Side-chain preferences of a minibinder against the thermosome

The binder covered a largely helical surface of the thermosome, a chaperonin from Thermoplasma acidophilum, together with the neighbouring loops. This surface mixed hydrophobic side chains with charged ones, many of them acidic. The binder, a 94-residue miniprotein, met it with two helices, here called the first and the second.

Target sequence: MNGIIVDKEKVHPGMPDVVKDAKIALLDAPLEIKKPEFDTNLRIEDPSMIQKFLAQEENMLREMVDKIKSVGANVVITQKGIDDMAQHYLSRAGIYAVRRVKKSDMDKLAKATGASIVSTIDEISSSDLGTAERVEQVKVGEDYMTFVTGSKNHHHHHH

Starting binder sequence: DEEEFENYIRIERDGNEIILRFPDGKIRLRFKKEDEELIKLVRKALSRAAEYLAEKARQEEGESEEFKRERIFYIMKRFARFLAEKFGLEIEIE

Predicted starting complex, target first:
Amino acid sequence: MNGIIVDKEKVHPGMPDVVKDAKIALLDAPLEIKKPEFDTNLRIEDPSMIQKFLAQEENMLREMVDKIKSVGANVVITQKGIDDMAQHYLSRAGIYAVRRVKKSDMDKLAKATGASIVSTIDEISSSDLGTAERVEQVKVGEDYMTFVTGSKNHHHHHH
Amino acid sequence: DEEEFENYIRIERDGNEIILRFPDGKIRLRFKKEDEELIKLVRKALSRAAEYLAEKARQEEGESEEFKRERIFYIMKRFARFLAEKFGLEIEIE
């Protein structure tokens, strides 16, 4: 087999099993809501303040996924965690995602695909994305893993 | 004394506790002492959050009921944790 095997499966069953013409976001950042700093004097008796709180909680994860999709990514590989709700948003966006990928594999993927590892999701751009012909879930023994093949720097042509 | 918000959330009070029930989960907030004003304030905040989330989910098209329920439980957990931290309540999530 010609490619990189990552010992992690897609994080949500609703994600595609195969992604062709992959545009890969490599992240050293979690897709999780950090505990926000709330003013302890927030007036919870005010219904509009409660509504604002709830909207902010929901929007943070949606905005992360929307940003990733907006730069053209259809694959996300992160060194960190992915919140259950982020998994749902990624799946609905048609994005194949894996979490808790070890640093050595992240470094291999960056070199092979041309991706830059991004530590701040809000700063991601299309130029940070790597490319590969195929990213897919594969069965290796009794485990499911992720196989990345035909990366940008894996050309057979003369240049 | 049980408030019901569509089929997504039920909120009730049992003494010094507020109990939120979801299709596949439960949140219990326990007050250190019987403080009627605080219990009513927190109960009202939870009821308003539940009303907002349930109404939004009822009007939302194109989302599965399973996704709506999971989202509501997730957000209510975070709001309940915020209230518990703010007012020094014990919280138990099942």
């Amino acid at each position: 087999m010609n490619g990189i095997i990552v010992d992690k499966e897609k994080v949500h069953p609703g994600m595609p099993d195969v992604v062709k013409d992959a545009k890969i976001a490599l992240l050293d950042a979690p897709l999780e809501i950090k505990k926000p700093e709330f003013d302890t004097n927030l007036r919870i008796e005010d219904p509009s303040m409660i509504q604002k709180f709830l909207a902010q909680e929901e929007n943070m994860l949606r905005e992360m996924v929307d940003k990733i999709k907006s730069v053209g990514a259809n694959v996300v590989i992160t060194q960190k965690g992915i919140d259950d709700m982020a998994q749902h948003y990624l799946s609905r966006a048609g994005i194949y995602a894996v979490r808790r990928v070890k640093k050595s594999d992240m470094d291999k993927l960056a070199k092979a695909t041309g991706a830059s590892i991004v530590s701040t999701i809000d700063e991601i751009s299309s130029s940070d994305l790597g490319t590969a012909e195929r990213v897919e879930q594969v069965k290796v023994g009794e485990d499911y893993m992720t196989f990345v093949t035909g990366s940008k720097n894996h050309h057979h042509h003369h240049h | 004394d049980e408030e019901e918000f569509e089929n997504y959330i039920r909120i009730e009070r049992d003494g010094n506790e507020i109990i939120l029930r979801f299709p596949d989960g439960k949140i219990r907030l326990r007050f250190k002492k019987e403080d009627e004003e605080l219990i009513k304030l927190v109960r009202k905040a939870l009821s308003r959050a539940a009303e907002y989330l349930a109404e939004k989910a009822r009007q939302e098209e194109g989302e599965s009921e399973e996704f709506k329920r999971e989202r509501i439980f997730y957000i209510m957990k975070r709001f309940a944790r915020f209230l518990a931290e703010k007012f020094g309540l014990e919280i138990e999530i099942e």

All structures and binding effects described here were predicted by computation, and none was measured. Each variant was made from, and compared with, the current lead, which was initially the starting design. Mutations always refer to the binder.

The A49→I mutation enlarged a first-helix alanine that rested against target L54. The variant was predicted to bind much less strongly than the current lead. No reliable bound arrangement emerged, so its contacts could not be assessed, but a β-branched side chain may have been too bulky for this position.

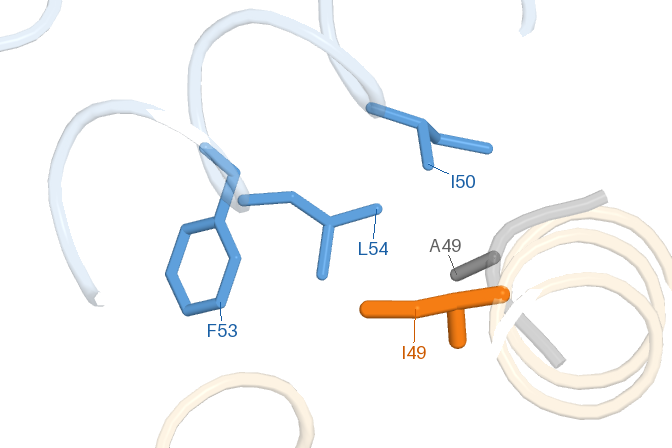
A49→I beside target I50, F53 and L54, with the old side chain in gray, the new one in orange and target residues in blue. Here and below, any dashes link polar atoms that lie close in one sampled model; some don't hold up in repeat predictions, and the text doesn't count them.

In R48→K + R78→V + F79→L, the first-helix R48 had hydrogen-bonded to the backbone of target E45 and touched P47 and I50. On the second helix, R78 had engaged target I33, the K34 backbone and E57, while F79 had covered I50, F53 and L54. The computed consequence for complex formation was a large loss. The lysine only grazed P47, the valine made nonpolar contact with F53 and E57, and the leucine fell short of I50. Lost polar bonds and reduced packing could both have contributed.

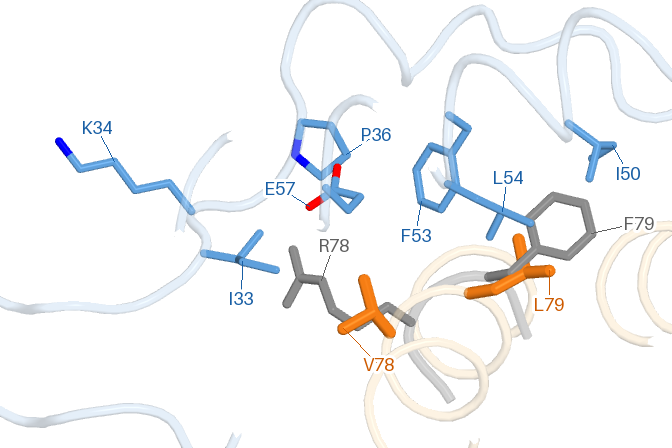
R78→V and F79→L with target I33, K34, I50, F53, L54 and E57.

R78→E alone reversed the charge of the arginine that formed a salt bridge with target E57. The computed outcome was flat for binding, and the lead was retained. The glutamate lay near the like charge of E57 but paired with target K35, which lost its bridge to binder E85. With both charges available nearby, one pairing apparently could substitute for another.

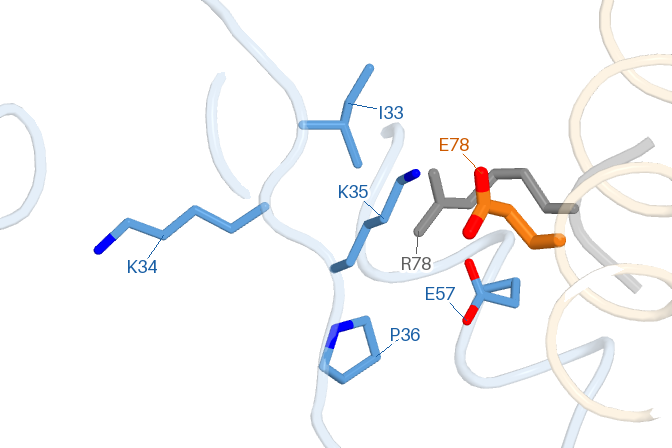
R78→E among target I33, K34, K35, P36 and E57.

L53→Q + Y74→I + F87→W replaced a leucine touching target L54, a tyrosine that lay against I33, L61 and M85 and hydrogen-bonded to D83, and a phenylalanine touching I44. Predicted binding afterwards was about the same, so the mutations were not kept. The glutamine and tryptophan made only marginal contact, while the isoleucine settled against target D84, M85 and H88, and binder E70 gained a hydrogen bond to target H12. Gains and losses may have cancelled.

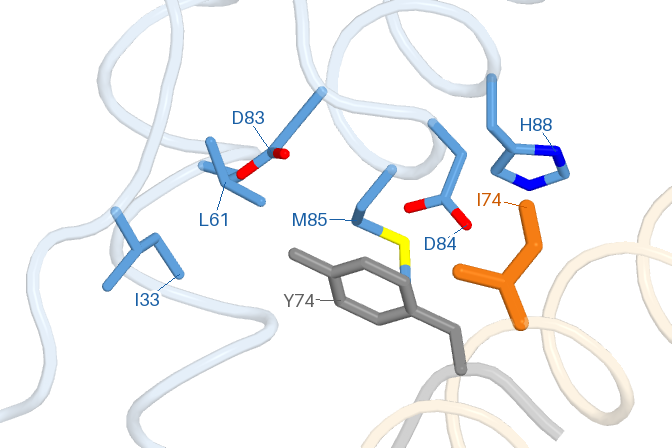
Y74→I with target I33, L61, D83, D84, M85 and H88.

K86→E altered a second-helix lysine that hydrogen-bonded to the backbone of target T40 and L42. The modelled interaction suffered. The glutamate found no stable partner, and binder F82 lost contact with target F38. Lysine can donate hydrogen bonds to exposed loop carbonyls whereas a carboxylate cannot, which probably explained the decline.

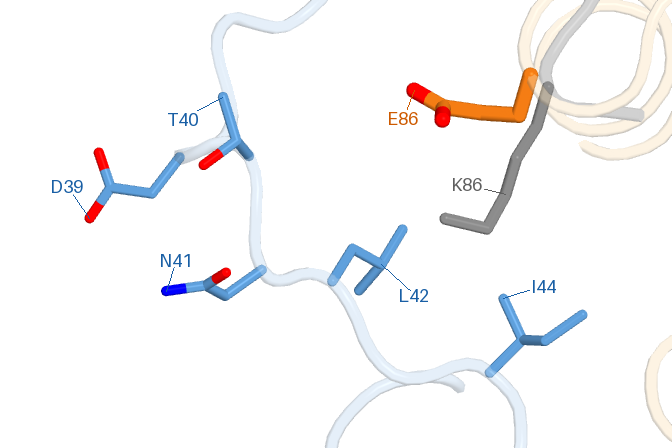
K86→E next to the target loop containing D39, T40, N41, L42 and I44.

R78→L + K86→M + F87→L changed the arginine paired with target E57, the lysine bound to the loop backbone and the phenylalanine on I44. Together they were predicted to reduce affinity. L78 still touched target E57 and M86 reached I44, but L87 scarcely met I44. The result was consistent with a need for hydrogen bonding at position 86, although no single mutation could be blamed.

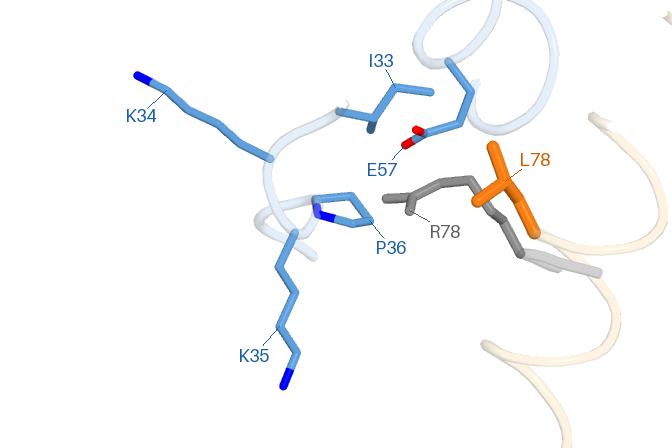
R78→L near target I33, K34, K35, P36 and E57.

A49→S added a hydroxyl to the alanine beside target L54. In the model, this variant seemed to bind less strongly than the current lead. Serine preserved the L54 contact, although binder Y74 lost target I33. A polar group was probably costly in these hydrophobic surroundings, and together with the isoleucine result this suggested that the site suited something both small and nonpolar.

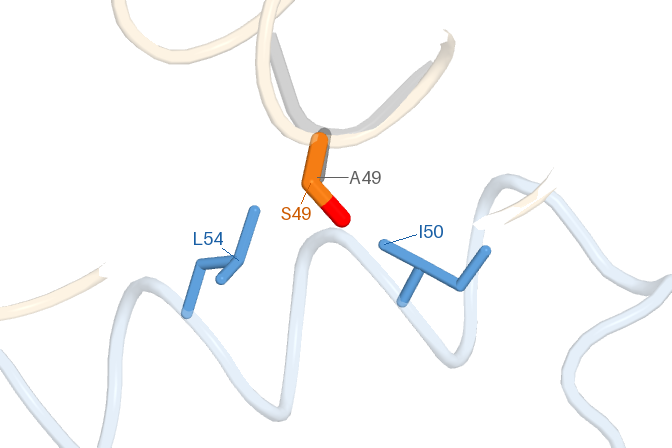
A49→S beside target I50 and L54.

L83→F put an aromatic ring in place of a second-helix leucine resting on target I44. The predicted effect on complex formation was a loss. Phenylalanine still touched I44, but binder F82 lost target F53 and binder K86 lost its hydrogen bond to T40. The larger ring appeared to disturb its neighbours without finding a new partner.

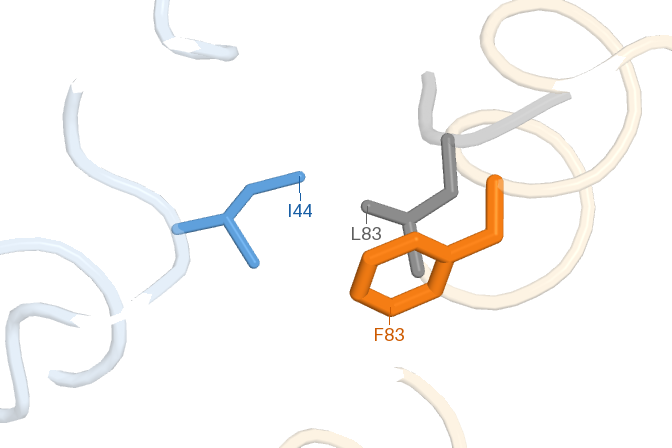
L83→F against target I44.

I72→V + I75→L + E85→R combined three second-helix mutations. I72 had no persistent target contact, I75 lay against target L54 and E58, and E85 paired with K35. The computed outcome was positive for binding, and the variant became the current lead. L75 lay against target E57 and E58, while neither V72 nor R85 held a partner. Leucine's better fit to a helix, or a more positive charge facing an acidic surface, might have helped, but the contacts offered no clear explanation.

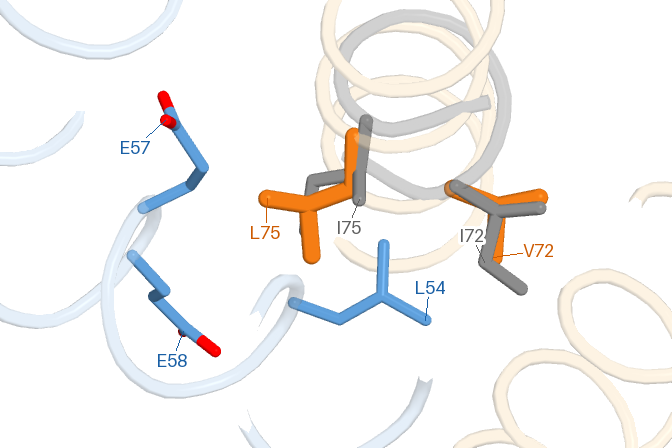
I75→L and I72→V with target L54, E57 and E58.

R71→L + Y74→L replaced an arginine that touched target M85 and formed a salt bridge with E58, and a tyrosine that now rested on L61 and M85. Binding was predicted to be stronger, and both mutations were carried forward. L71 contacted target E58, M85, H88 and Y89, and L74 contacted D84, M85 and H88. Binder L75 also reached M85, while E70 gained a hydrogen bond to target H12 and R78 a salt bridge to D83. Hydrophobic packing around M85 and H88 plausibly outweighed the lost ion pair.

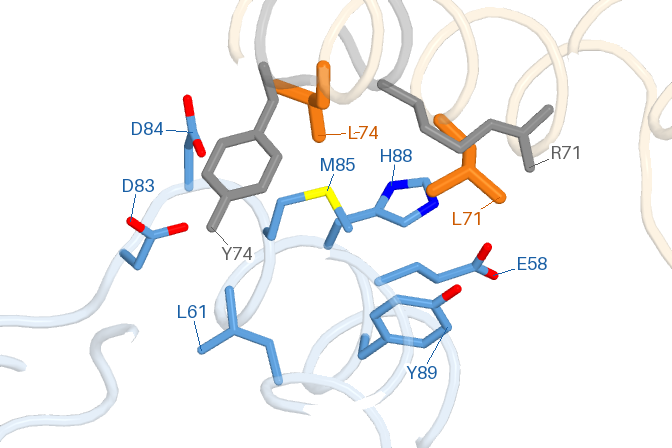
R71→L and Y74→L with target E58, L61, D84, M85, H88 and Y89.

E70→D + L71→M + L75→K shortened the glutamate that hydrogen-bonded to target H12 and H88 and replaced two leucines touching E58 and M85. The predicted interaction suffered severely. The aspartate reached H88 but not H12, and the methionine kept most of the leucine's contacts. K75 formed a salt bridge with target E58 but left M85, suggesting that an ion pair could not make up for the packing and hydrogen bonding lost.

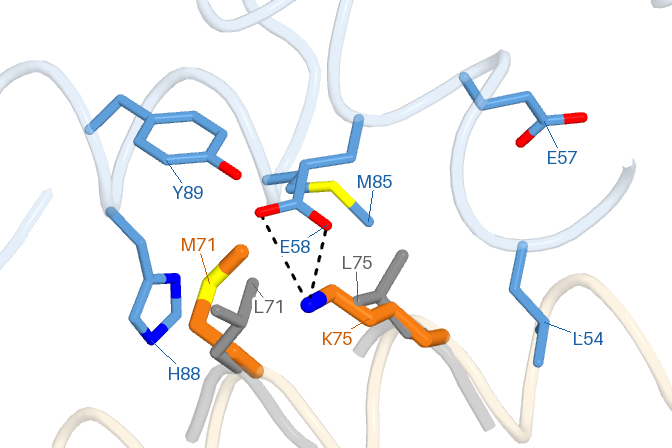
L71→M and L75→K with target E57, E58, M85, H88 and Y89.

R48→I + E70→M + L75→E removed the arginine bonded to the target E45 backbone, the glutamate bonded to H12 and H88, and the leucine on E58 and M85. The combination was computed to reduce affinity sharply. I48 and M70 retained nonpolar contacts but no hydrogen bonds, and E75 sat close to the like charge of target E58. Either charge at position 75 had now accompanied a large loss, although position 70 had also changed each time.

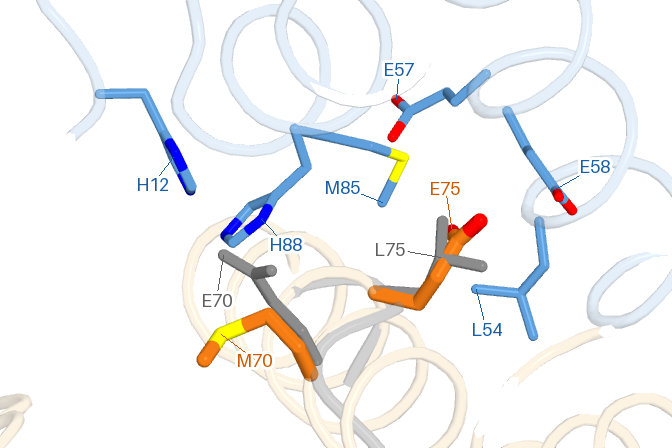
L75→E and E70→M with target H12, E57, E58, M85 and H88.

F67→E + L71→R introduced charges in place of a second-helix phenylalanine on target H88 and R92 and the leucine on E58, M85, H88 and Y89. The variant was expected to bind about as strongly as the current lead, which it did not replace. E67 touched only target R92, R71 lay near the like charge of that residue, and binder E70 added packing against target H12. The contacts did not explain why so much lost packing was tolerated.

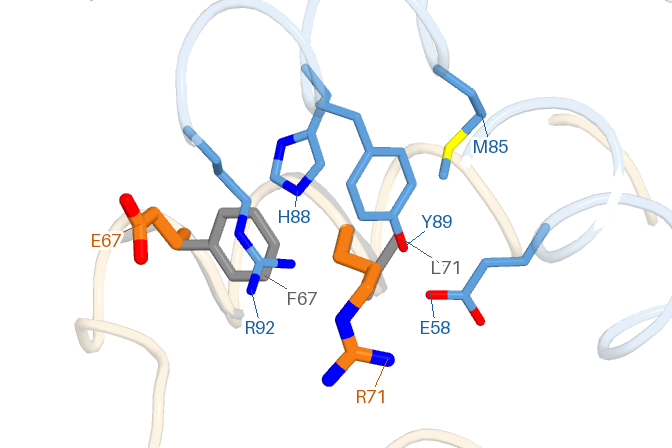
L71→R and F67→E with target E58, M85, H88, Y89 and R92.

F79→V reduced the aromatic side chain covering target I50, F53 and L54. The modelled result for complex formation was a large loss. Valine kept F53 and L54 but missed I50, as leucine had earlier. Binder R48 also lost I50, and binder L71 and L75 lost target E58. This single mutation suggested that the full ring was needed to fill the hydrophobic patch and seat the surrounding residues.

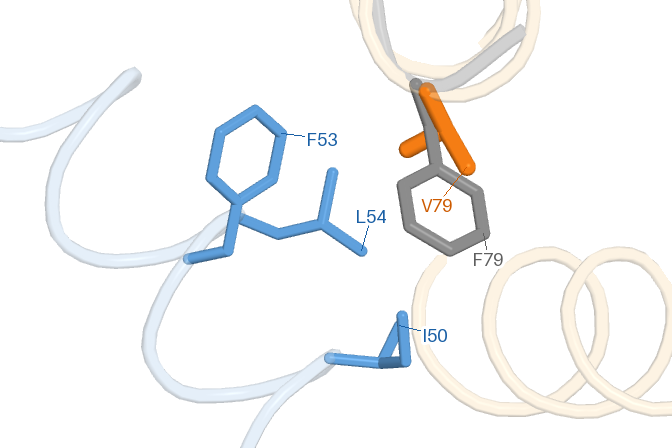
F79→V against target I50, F53 and L54.

L41→T + A49→M changed a first-helix leucine touching target I44 and E45, and the alanine, which by now only brushed I50 and L54. The computed outcome was strongly negative for binding. Threonine kept only I44. Methionine reached target I50, F53 and L54, but binder R48 lost its packing on P47 and I50. Extra bulk at position 49 may have displaced the helix, though the threonine could have shared responsibility.

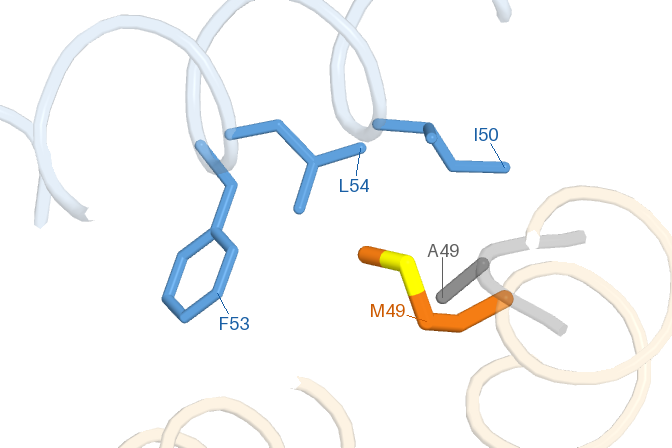
A49→M against target I50, F53 and L54.

F67→Y added a hydroxyl to the ring lying on target H88 and R92. Predicted binding was stronger, and the variant became the current lead. Tyrosine preserved both contacts and hydrogen-bonded to the side chain and backbone of target S91, while binder E60 gained a salt bridge with target R92. The hydroxyl probably helped by reaching a polar partner while the ring stayed in place.

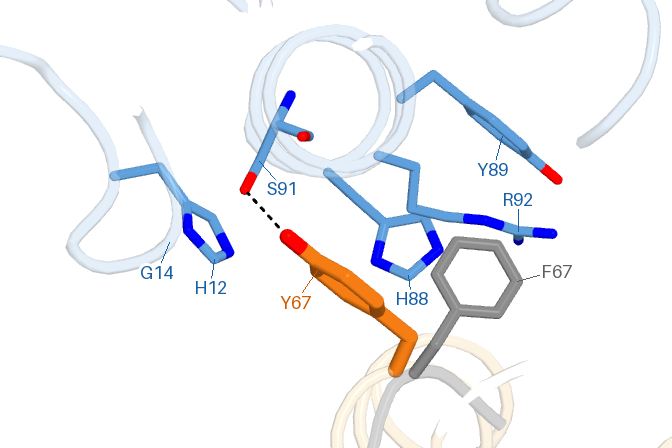
F67→Y with target H12, G14, H88, Y89, S91 and R92.

This variant was the best design overall, carrying F67→Y + R71→L + I72→V + Y74→L + I75→L + E85→R. It was predicted to bind far more strongly than the starting design, and its interface was modelled with confidence.

Final binder sequence: DEEEFENYIRIERDGNEIILRFPDGKIRLRFKKEDEELIKLVRKALSRAAEYLAEKARQEEGESEEYKRELVFLLMKRFARFLARKFGLEIEIE

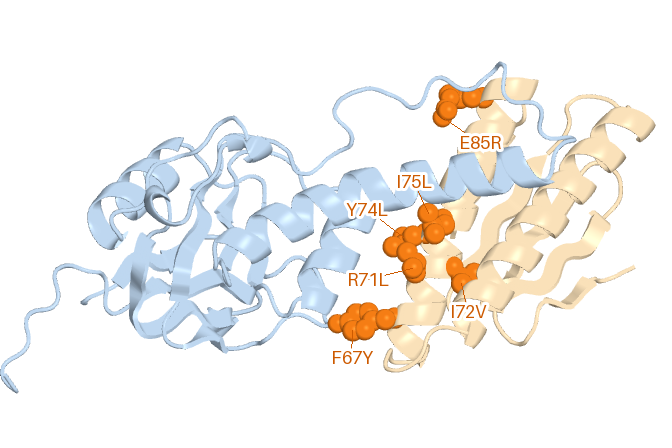
The final complex, with the target in pale blue, the binder in pale orange and side chains that differ from the start as orange spheres.

Overall, the predictions favored hydrophobic packing bordered by hydrogen bonds. The target patch of I50, F53 and L54 was best served by phenylalanine at binder position 79 and alanine at 49. Leucine was preferred to phenylalanine at 83, against target I44, and lysine at 86 suited the backbone of target T40 and L42. At the other end of the site, tyrosine at 67 was favored for target S91. Leucines at 71, 74 and 75 suited the surface around target M85 and H88, although they were only introduced in combinations and position 71 could tolerate arginine alongside E67. Support for binder R48 and E70 as hydrogen-bonding anchors likewise came only from combined mutations, while position 78 had accepted either charge in the starting design.

The predictions argued against bulk or polarity at binder position 49, a smaller side chain at 79, an aromatic ring at 83, loss of the hydrogen-bond donor at 86 and, less directly, charge at 75.